Engineer: What are we working with?
The target, a FimD/PapC C-terminal domain-containing protein from Gammaproteobacteria: MKFETDQRRPFQLRAQRADGAPLPFGAEVKDENDRSVGFVGQASVLYLRAEQPPTALTVQLRDGRCHIAKPTLALDASPGVCR
The starting binder, a nanobody: QVQLQESGGGLVAAGGSLRLSCAASGNILIILETGWYRQAPGKERELVASISEAGSTSYADSVKGRFTISRDNAKNTVYLAMASLKPEDTAVYYCAAIYIGRSGGSGGSLEVKLYWGQGTQVTVSS

A model of the two together, with the target as the first chain:
């Protein structure tokens, strides 16, 4: 039997827009390589899975996108800011 | 393939009660969050209530104290108990889940996915 050594890992964080508004539910989230890694949930939680901790995130909005640089991938940290 | 089946909608008099059910089936490893959303004619879809895997709940201010979200993990089912219904609660109610499932067949990667149910009509008469 062979184990997958590069399986995706779960990450969660809270994030908000620069003006403090919540990110829209259901928005797709991509990593620094433009790979889809998850979705925006309620209570400003981003639910992600990736092989490596993302170093940047892009949230796909109806009117464009915003970026979170160097996110702290923990729910108990201060919310990330999507600019 | 995943499905969310809503049920329990219908016509009810103001002051009455309904219980909506959202049963999830298909290739699901774990449900991270399930929520109820509603859309009245001419309005944006809005949150009603949500429940996370850990059991944390969130409610819209307009329904606090009247609606209760709950979960039965054995049935993969989330409920919305609706009491003291008002005409302004009239809408199509959708459940949505953020979940972990495999892309493609049984050998695919585990991904975070979002699925919306088809909706169930709730009509509250004055």
């Amino acid at each position: 039997m062979k184990f997958e050594t590069d399986q995706r890992r779960p990450f969660q964080l809270r994030a908000q827009r620069a003006d403090g508004a919540p990110l829209p539910f259901g928005a797709e989230v991509k990593d620094e390589n433009d790979r889809s890694v998850g979705f925006v949930g309620q209570a400003s939680v981003l639910y992600l899975r990736a092989e490596q901790p993302p170093t940047a995130l892009t949230v796909q909005l109806r009117d464009g996108r915003c970026h979170i640089a160097k996110p702290t991938l923990a729910l108990d940290a201060s919310p990330g800011v999507c600019r | 393939q995943v499905q969310l089946q809503e049920s329990g909608g219908g016509l009810v008099a103001a002051g009455g009660s309904l219980r909506l059910s959202c049963a999830a089936s298909g290739n699901i490893l774990i449900i991270l969050e399930t929520g109820w959303y509603r859309q009245a004619p001419g309005k944006e879809r809005e949150l009603v209530a949500s429940i996370s895997e850990a059991g944390s709940t969130s409610y819209a201010d307009s329904v606090k104290g009247r609606f209760t979200i709950s979960r039965d993990n054995a049935k993969n089912t989330v409920y919305l108990a609706m009491a003291s219904l008002k005409p302004e609660d009239t809408a199509v109610y959708y459940c949505a889940a953020i979940y972990i499932g495999r892309s493609g067949g049984s050998g695919g990667s585990l991904e975070v996915k979002l699925y919306w149910g088809q909706g169930t009509q709730v009509t509250v008469s004055s």

Analyst: Residues are numbered sequentially along each chain, not by an antibody scheme. No laboratory measurements enter this discussion: the structures and the binding outcomes are all computed predictions.

Engineer: What does the site look like?

Analyst: On the target, strands supply G26, V37 to Q42 and Y47 to R49, while loops supply D6, R8, F25 and R62. It is a mixed surface, with greasy and aromatic residues beside polar and charged ones. In the starting pose, the binder's CDR3 does much of the work: L114 lies against target F25, G26 and F39, V112 against G38, Y47, L48 and R49, and I98 against F25 and Y47. From CDR1, binder E33 hydrogen-bonds to target Y47 and to the backbone of Q42. Framework residues Y37, L47 and W116 also take part. This starting design is the first incumbent.

Engineer: Begin in CDR3, with a small residue exchanged for a large aromatic one. Would the A96Y variant be a stronger or a weaker candidate for binding the target?

Analyst: Neither; it is predicted to be about equivalent, so the incumbent stays. A96 rests against target F25, and Y96 does the same. The backbone of binder L110 gains hydrogen bonds to target D6 and R8, yet the prediction shows no net benefit. The added aromatic bulk seems to be tolerated here rather than rewarded.

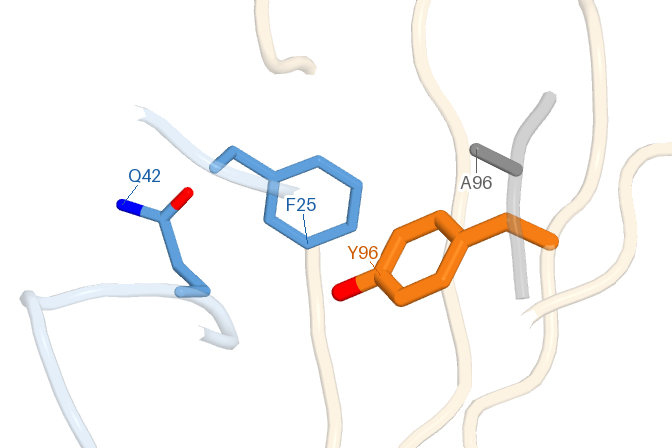
Close-up of A96Y near target residues F25 and Q42, with the old side chain in gray, the new one in orange and the target in blue. Throughout, dashed lines are the polar contacts of just the one model drawn; a bond that most other predictions lack is treated as absent in the text.

Engineer: Now a pair, one replacement in CDR1 and one in CDR3. Is binding to the target preserved, improved, or reduced following L32W/I98L?

Analyst: Reduced, and by a large margin in the prediction; the incumbent is unchanged. In it, L32 sits against target Y47, and I98 touches F25 and Y47. With both replacements, the model no longer settles on a reliable placement, so there are no new contacts to interpret. Tryptophan is much bulkier than leucine, which may be a problem, but the pair doesn't show which replacement does the harm.

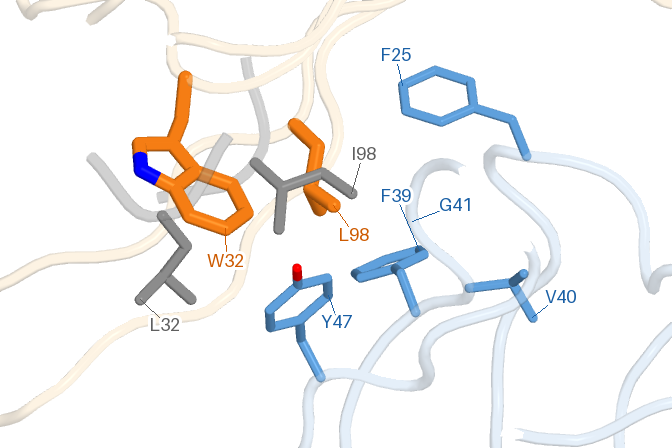
Close-up of L32W and I98L, with target residues F25, F39, V40, G41 and Y47.

Engineer: Another pair: a negative charge in CDR2 and a smaller, more polar side chain in CDR3. How does S50E/L114T look for binding?

Analyst: Poor; predicted binding deteriorates severely, and the incumbent stands. S50 contacts target Q42, while L114 covers F25, G26 and F39. The variant has no dependable pose. Threonine offers less greasy surface than leucine to two target phenylalanines, a plausible cost, but the glutamate could be equally to blame.

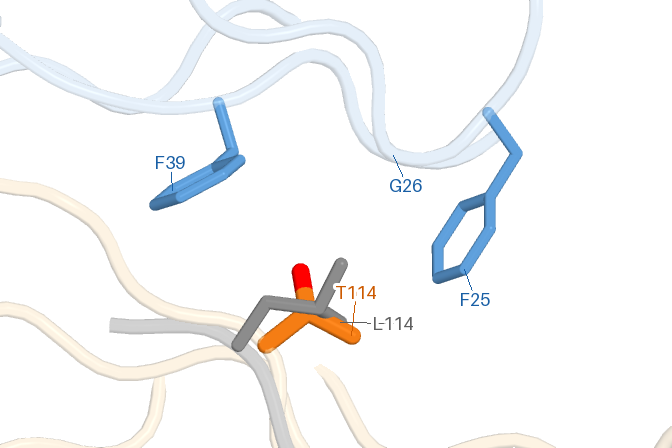
Close-up of L114T, the variant laid onto the earlier design's pose, with target residues F25, G26 and F39.

Engineer: Take position 114 by itself, then, with an aromatic. Is the interaction with the target likely to be reinforced by L114Y?

Analyst: No, likely undermined, and the predicted loss is large. The incumbent keeps L114 and its contacts with target F25, G26 and F39; for Y114 no trustworthy placement emerges. Tyrosine is larger than leucine and carries a hydroxyl, so size, polarity or both may be unwelcome in this greasy spot.

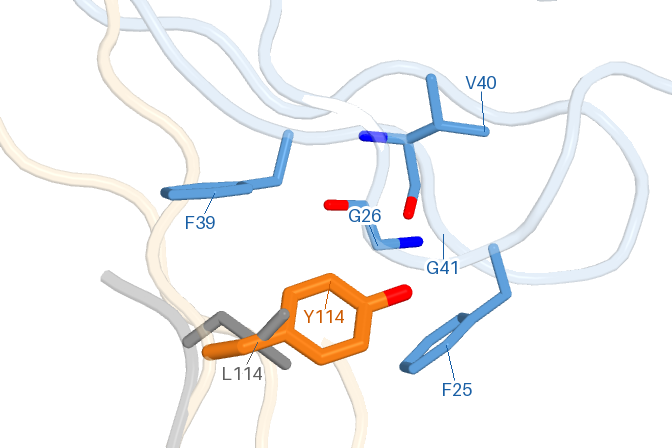
Close-up of L114Y, the variant laid onto the earlier design's pose, with target residues F25, G26, F39, V40 and G41.

Engineer: Next, two CDR3 replacements: a slightly shorter greasy residue at 98 and a longer polar one at 109. Would the I98V/S109Q variant be a stronger or a weaker candidate?

Analyst: Much weaker, according to the prediction, so the incumbent holds. The contacts don't explain it. V98 still meets target F25 and Y47, as I98 does, and Q109 gains a hydrogen bond to target R8 where S109 only grazes it. An added hydrogen bond is evidently no guarantee of better predicted binding, and the two replacements can't be separated.

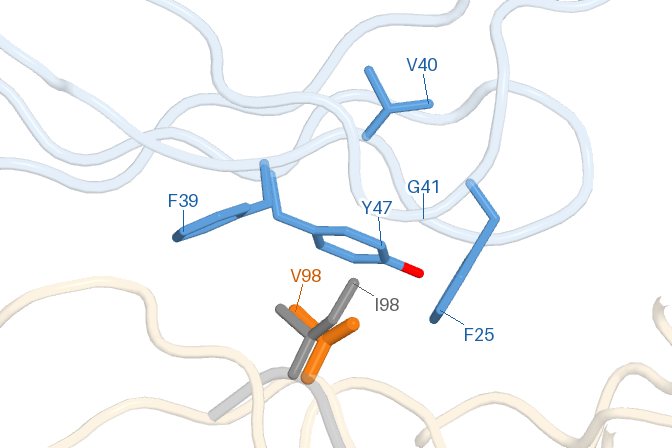
Close-up of I98V, with target residues F25, F39, V40, G41 and Y47.

Engineer: Back to 114, this time removing the side chain. Is binding preserved, improved, or reduced following L114G?

Analyst: Reduced, again heavily, in the prediction. The incumbent's L114 remains. Glycine has no side chain to cover target F25 and F39, and the modelled complex loses its reliable pose. The missing greasy surface is the likely reason.

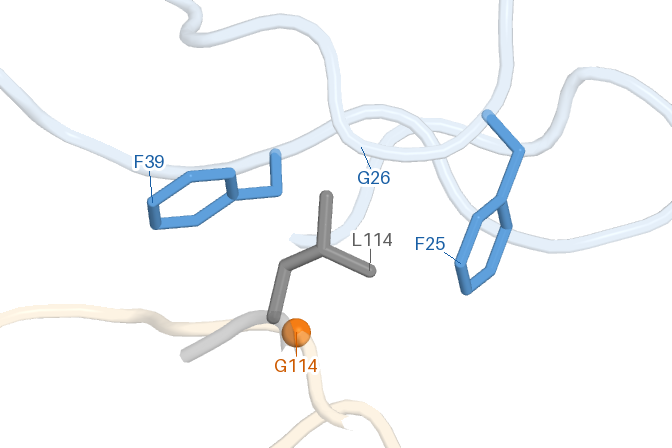
Close-up of L114G, with target residues F25, G26 and F39.

Engineer: Here is a subtler swap in CDR3, between two greasy side chains of equal size but different branching. How does I100L look for binding?

Analyst: Poor; binding is predicted to fall off sharply, and the incumbent is retained. Nothing in the contacts accounts for it. L100 lies against target R49 just as I100 does, binder R102 gains a salt bridge with target E4, and the L110 backbone gains a hydrogen bond to D6. What the leucine upsets isn't visible here.

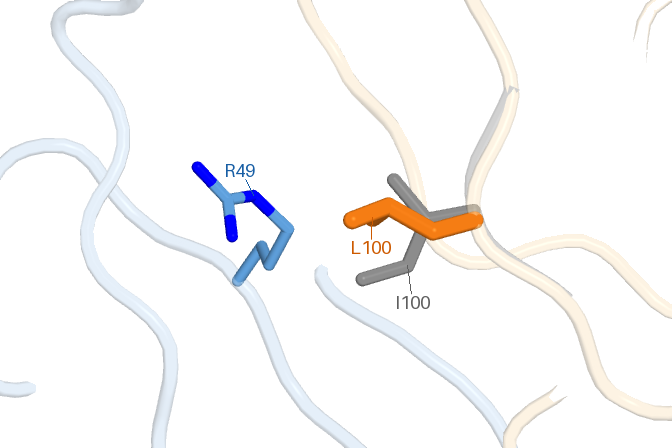
Close-up of I100L, with target residue R49.

Engineer: Now a polar residue in CDR1 together with the tyrosine already seen at 114. Is the interaction likely to be reinforced by L32N/L114Y?

Analyst: No, likely undermined, with another large predicted loss; the incumbent carries on. Its L32 contact with target Y47 and its L114 contacts with F25, G26 and F39 have no dependable counterparts in the variant. L114Y alone already gives a loss of this kind, so it could be sufficient. What L32N adds can't be read from this pair.

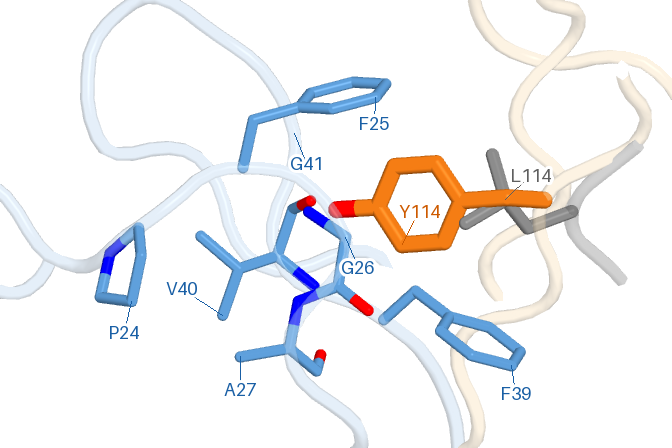
Close-up of L114Y, the variant laid onto the earlier design's pose, with target residues P24, F25, G26, A27, F39, V40 and G41.

Engineer: Return to CDR2, with a long, positively charged side chain. Would the S50R variant be a stronger or a weaker candidate?

Analyst: Far weaker, by prediction, so S50 stays in the incumbent. That serine sits against target Q42, whereas R50 leaves the complex without a reliable pose. Arginine is much larger than serine and charged, and either property may be too much for this spot.

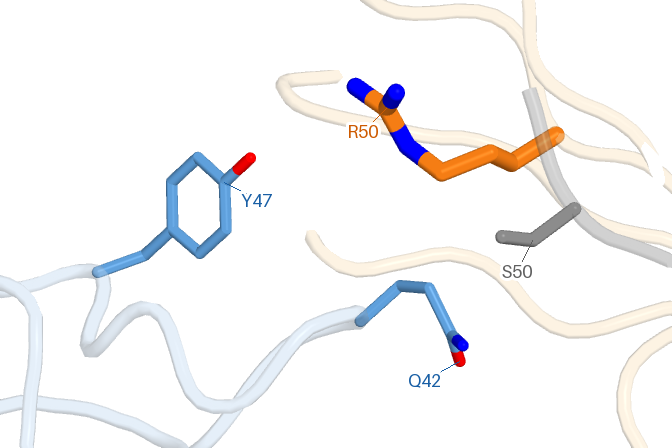
Close-up of S50R, with target residues Q42 and Y47.

Engineer: Elsewhere in CDR2, consider a replacement that adds one methyl group and keeps the hydroxyl. Is binding preserved, improved, or reduced following S58T?

Analyst: Improved, in the prediction, and the variant becomes the new incumbent. S58 has no steady contact with the target; T58 lightly touches A43. The L110 backbone also gains a hydrogen bond to target D6, but that bond appears in the A96Y and I100L variants too, without a benefit. The small extra greasy surface of threonine may help, though the contact is too slight to explain much.

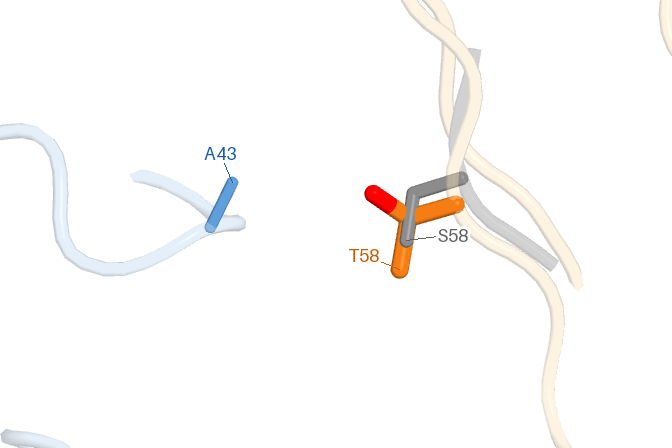
Close-up of S58T, with target residue A43.

Engineer: With T58 carried forward, how does S109G, which strips a CDR3 side chain, look for binding?

Analyst: Unremarkable, with predicted binding about unchanged; the incumbent keeps S109. Serine only brushes target D6 and R8, and glycine does likewise. The serine side chain appears to contribute little.

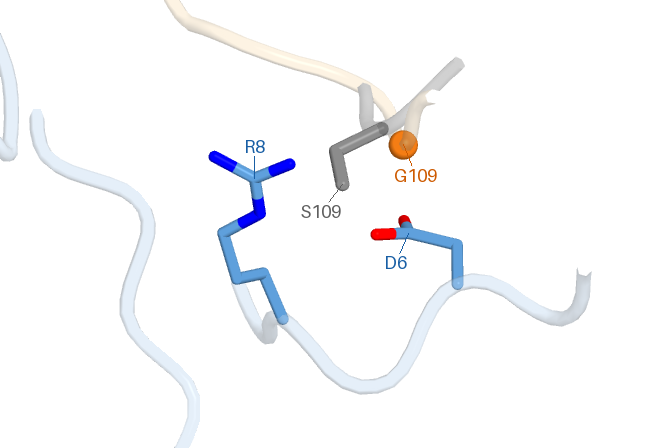
Close-up of S109G, with target residues D6 and R8.

Engineer: In CDR1, a greasy residue could become a positively charged one. Is the interaction likely to be reinforced by I30R?

Analyst: Yes, likely reinforced, according to the prediction, and the incumbent now carries R30 alongside T58. Neither I30 nor R30 has a steady contact with the target, so the interface doesn't explain the gain. It would be a mistake to credit a new salt bridge, because none is seen.

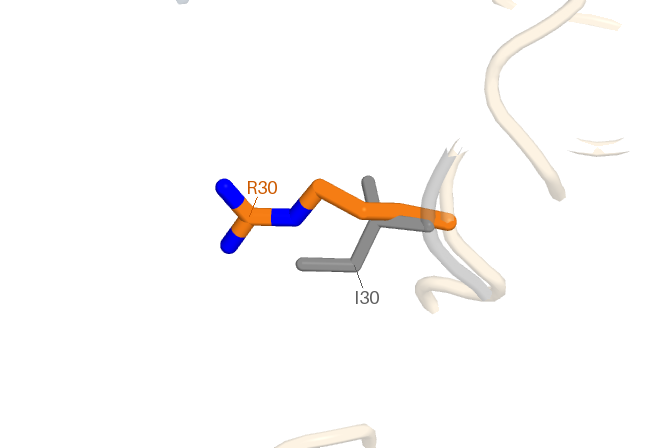
Close-up of I30R, where no target residue is close enough to be drawn.

Engineer: One more aromatic at 114, now without a hydroxyl. Would the L114F variant be a stronger or a weaker candidate?

Analyst: Far weaker, in the prediction, and the incumbent is unchanged. F114 reaches the same target residues as L114: F25, G26 and F39. Greasiness and contact alone are therefore not enough. Phenylalanine is larger and flatter than leucine, so the fit here may be particular about size and shape.

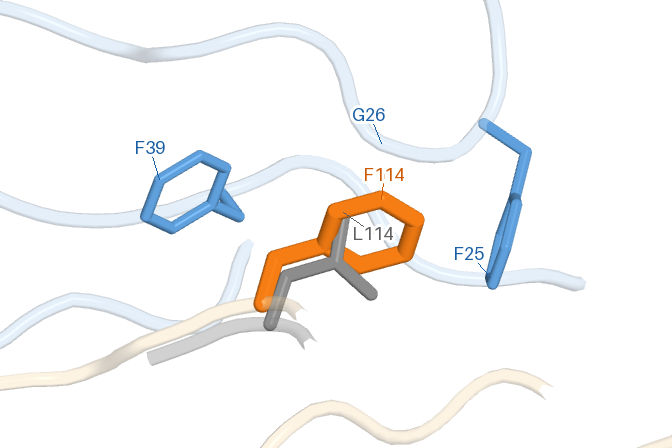
Close-up of L114F, with target residues F25, G26 and F39.

Engineer: Combine a somewhat larger greasy residue at 96 with the glycine at 109. Is binding preserved, improved, or reduced following A96V/S109G?

Analyst: Improved, by prediction, so both replacements join T58 and R30 in the incumbent. V96 touches target F25 more lightly than A96 does, and G109 still grazes D6 and R8. Around them, the contacts shift from target Q42 towards F25: E33 and L47 now lie against F25, and Y37 hydrogen-bonds to its backbone instead of to Q42. L47 leaves Q42, and I98 leaves Y47. This rearrangement may be favorable. S109G was neutral on an earlier incumbent, which hints that A96V matters more, but A96V hasn't been isolated.

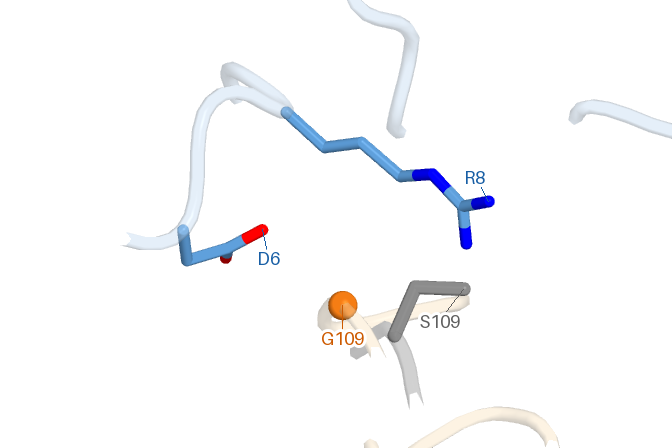
Close-up of S109G, with target residues D6 and R8.

Engineer: On that background, how does S50P look for binding?

Analyst: Poor; predicted binding deteriorates, plainly though not drastically, and the incumbent keeps S50. There, S50 touches target F25 and hydrogen-bonds to Q42. P50 touches both residues but loses the hydrogen bond, and binder T58 loses its contact with Q42. Proline has no hydroxyl, so the lost polar interaction is a reasonable suspect.

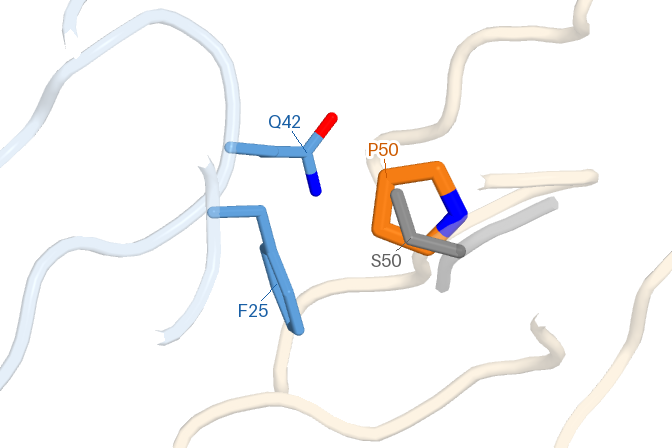
Close-up of S50P, with target residues F25 and Q42.

Engineer: Two residues along, is the interaction likely to be reinforced by S52G?

Analyst: No, likely left as is; the prediction is roughly level and the incumbent stays. S52 and G52 both just brush target Q42, so the serine side chain seems dispensable.

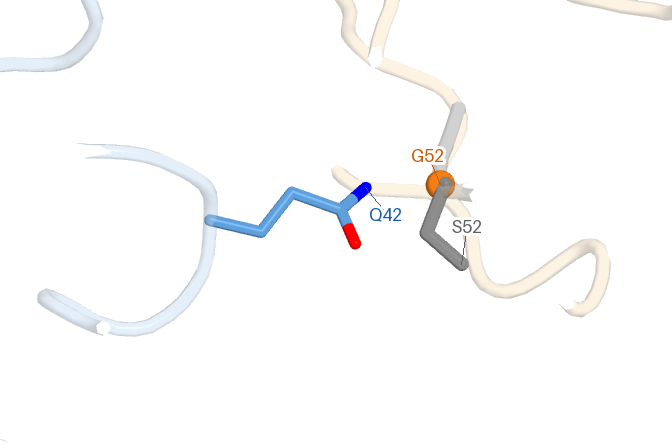
Close-up of S52G, with target residue Q42.

Engineer: And a large greasy side chain there instead? Would the S52I variant be a stronger or a weaker candidate?

Analyst: Weaker, it is predicted, so S52 remains. I52 makes fuller contact with target Q42, and T58 gains a hydrogen bond to it, yet the outcome is worse. Placing a greasy side chain against a polar glutamine may be a poor match despite the added contact.

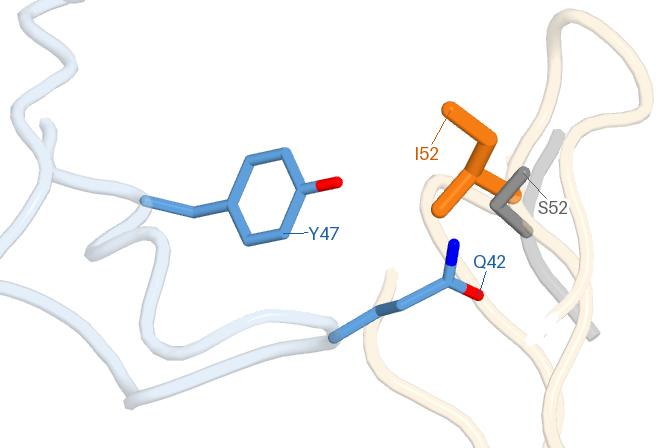
Close-up of S52I, with target residues Q42 and Y47.

Engineer: In CDR3, is binding preserved, improved, or reduced following V112I, which adds one methylene?

Analyst: Preserved, as far as the prediction can tell; the incumbent retains V112. Both side chains lie against target G38, Y47, L48 and R49. This greasy patch appears to accept either size.

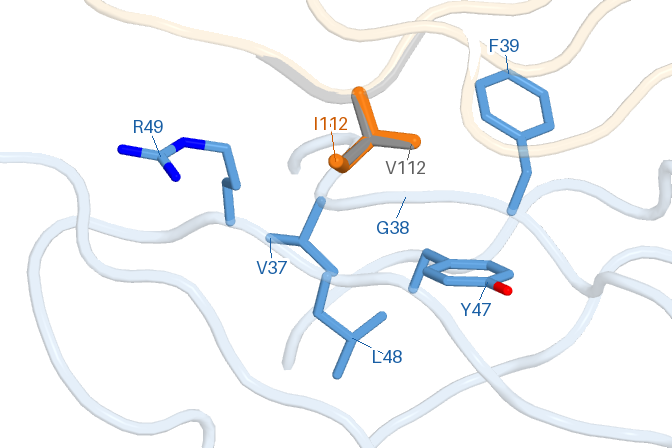
Close-up of V112I, with target residues V37, G38, F39, Y47, L48 and R49.

Engineer: Finally, a pair: an amide in CDR2 and an aromatic in CDR3. How does T58N/K113Y look for binding?

Analyst: Poor; predicted binding drops a long way, and the incumbent stands. N58 still contacts target Q42, and Y113 grazes F39 as K113 does. The losses lie elsewhere: the salt bridge between binder E44 and target R62, E33's contact with F25, and Y37's hydrogen bond to the F25 backbone. Y37 and L47 return to Q42, and I98 to Y47. Losing the salt bridge may contribute, but the pair doesn't reveal which replacement is responsible.

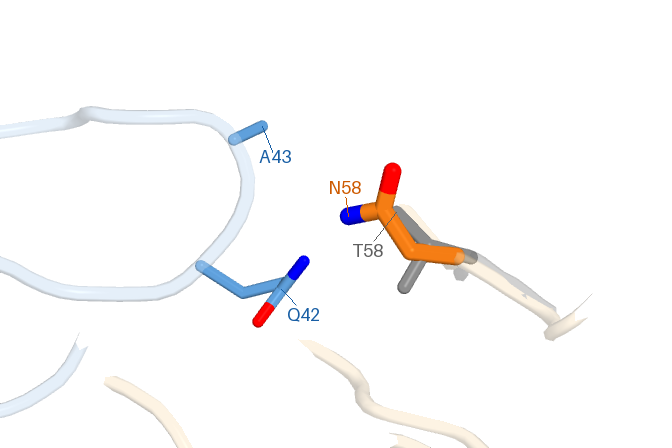
Close-up of T58N, the old binder laid onto the new pose, with target residues Q42 and A43.

Engineer: Which design is the overall best, then?

Analyst: The incumbent carrying I30R, S58T, A96V and S109G. It is predicted to be far better than the starting design.
The final binder: QVQLQESGGGLVAAGGSLRLSCAASGNILRILETGWYRQAPGKERELVASISEAGSTTYADSVKGRFTISRDNAKNTVYLAMASLKPEDTAVYYCVAIYIGRSGGSGGGLEVKLYWGQGTQVTVSS

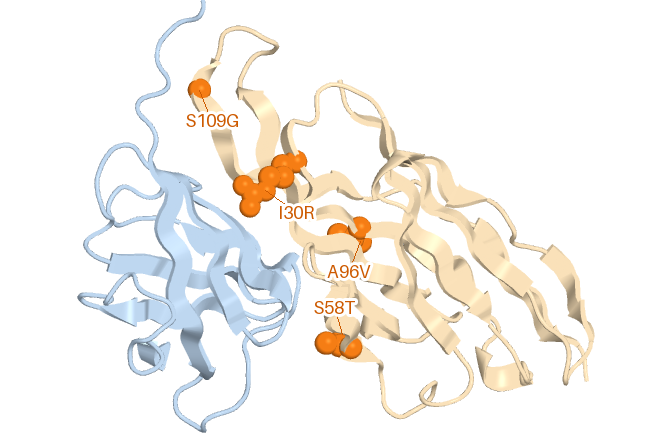
The whole final complex, with the target in pale blue, the binder in pale orange and the side chains that differ from the start as orange spheres.

Engineer: What does this target want from a binder?

Analyst: The predictions favor a leucine at binder position 114, against target G26 and F39. Glycine, tyrosine and phenylalanine each fail there alone, and threonine fails in a pair. Position 112 wants a branched greasy side chain against G38, Y47, L48 and R49; valine and isoleucine serve equally.

In CDR2, keep serine at 50, where it hydrogen-bonds to target Q42. Arginine and proline both lose ground, and glutamate fails in a pair. Position 52 accepts serine or glycine but not isoleucine. Threonine suits 58 better than serine, while asparagine is tested only in a failing pair.

Charges matter at the edges: binder E44 pairs with target R62, and E111 with R8. E33 hydrogen-bonds to Y47 and the Q42 backbone. These three are worth keeping, though none has been varied.

Keep isoleucine at 100, even though the contacts don't say why leucine fails. Leave L32 and I98 alone too, with less certainty, since their replacements were tried only in pairs. Valine at 96 with glycine at 109 is favored as a combination, and arginine at 30 is favored without a visible contact to explain it.

Above all, avoid judging a replacement by its contacts alone: L114F keeps its contacts and S52I gains some, yet both are predicted to bind less well.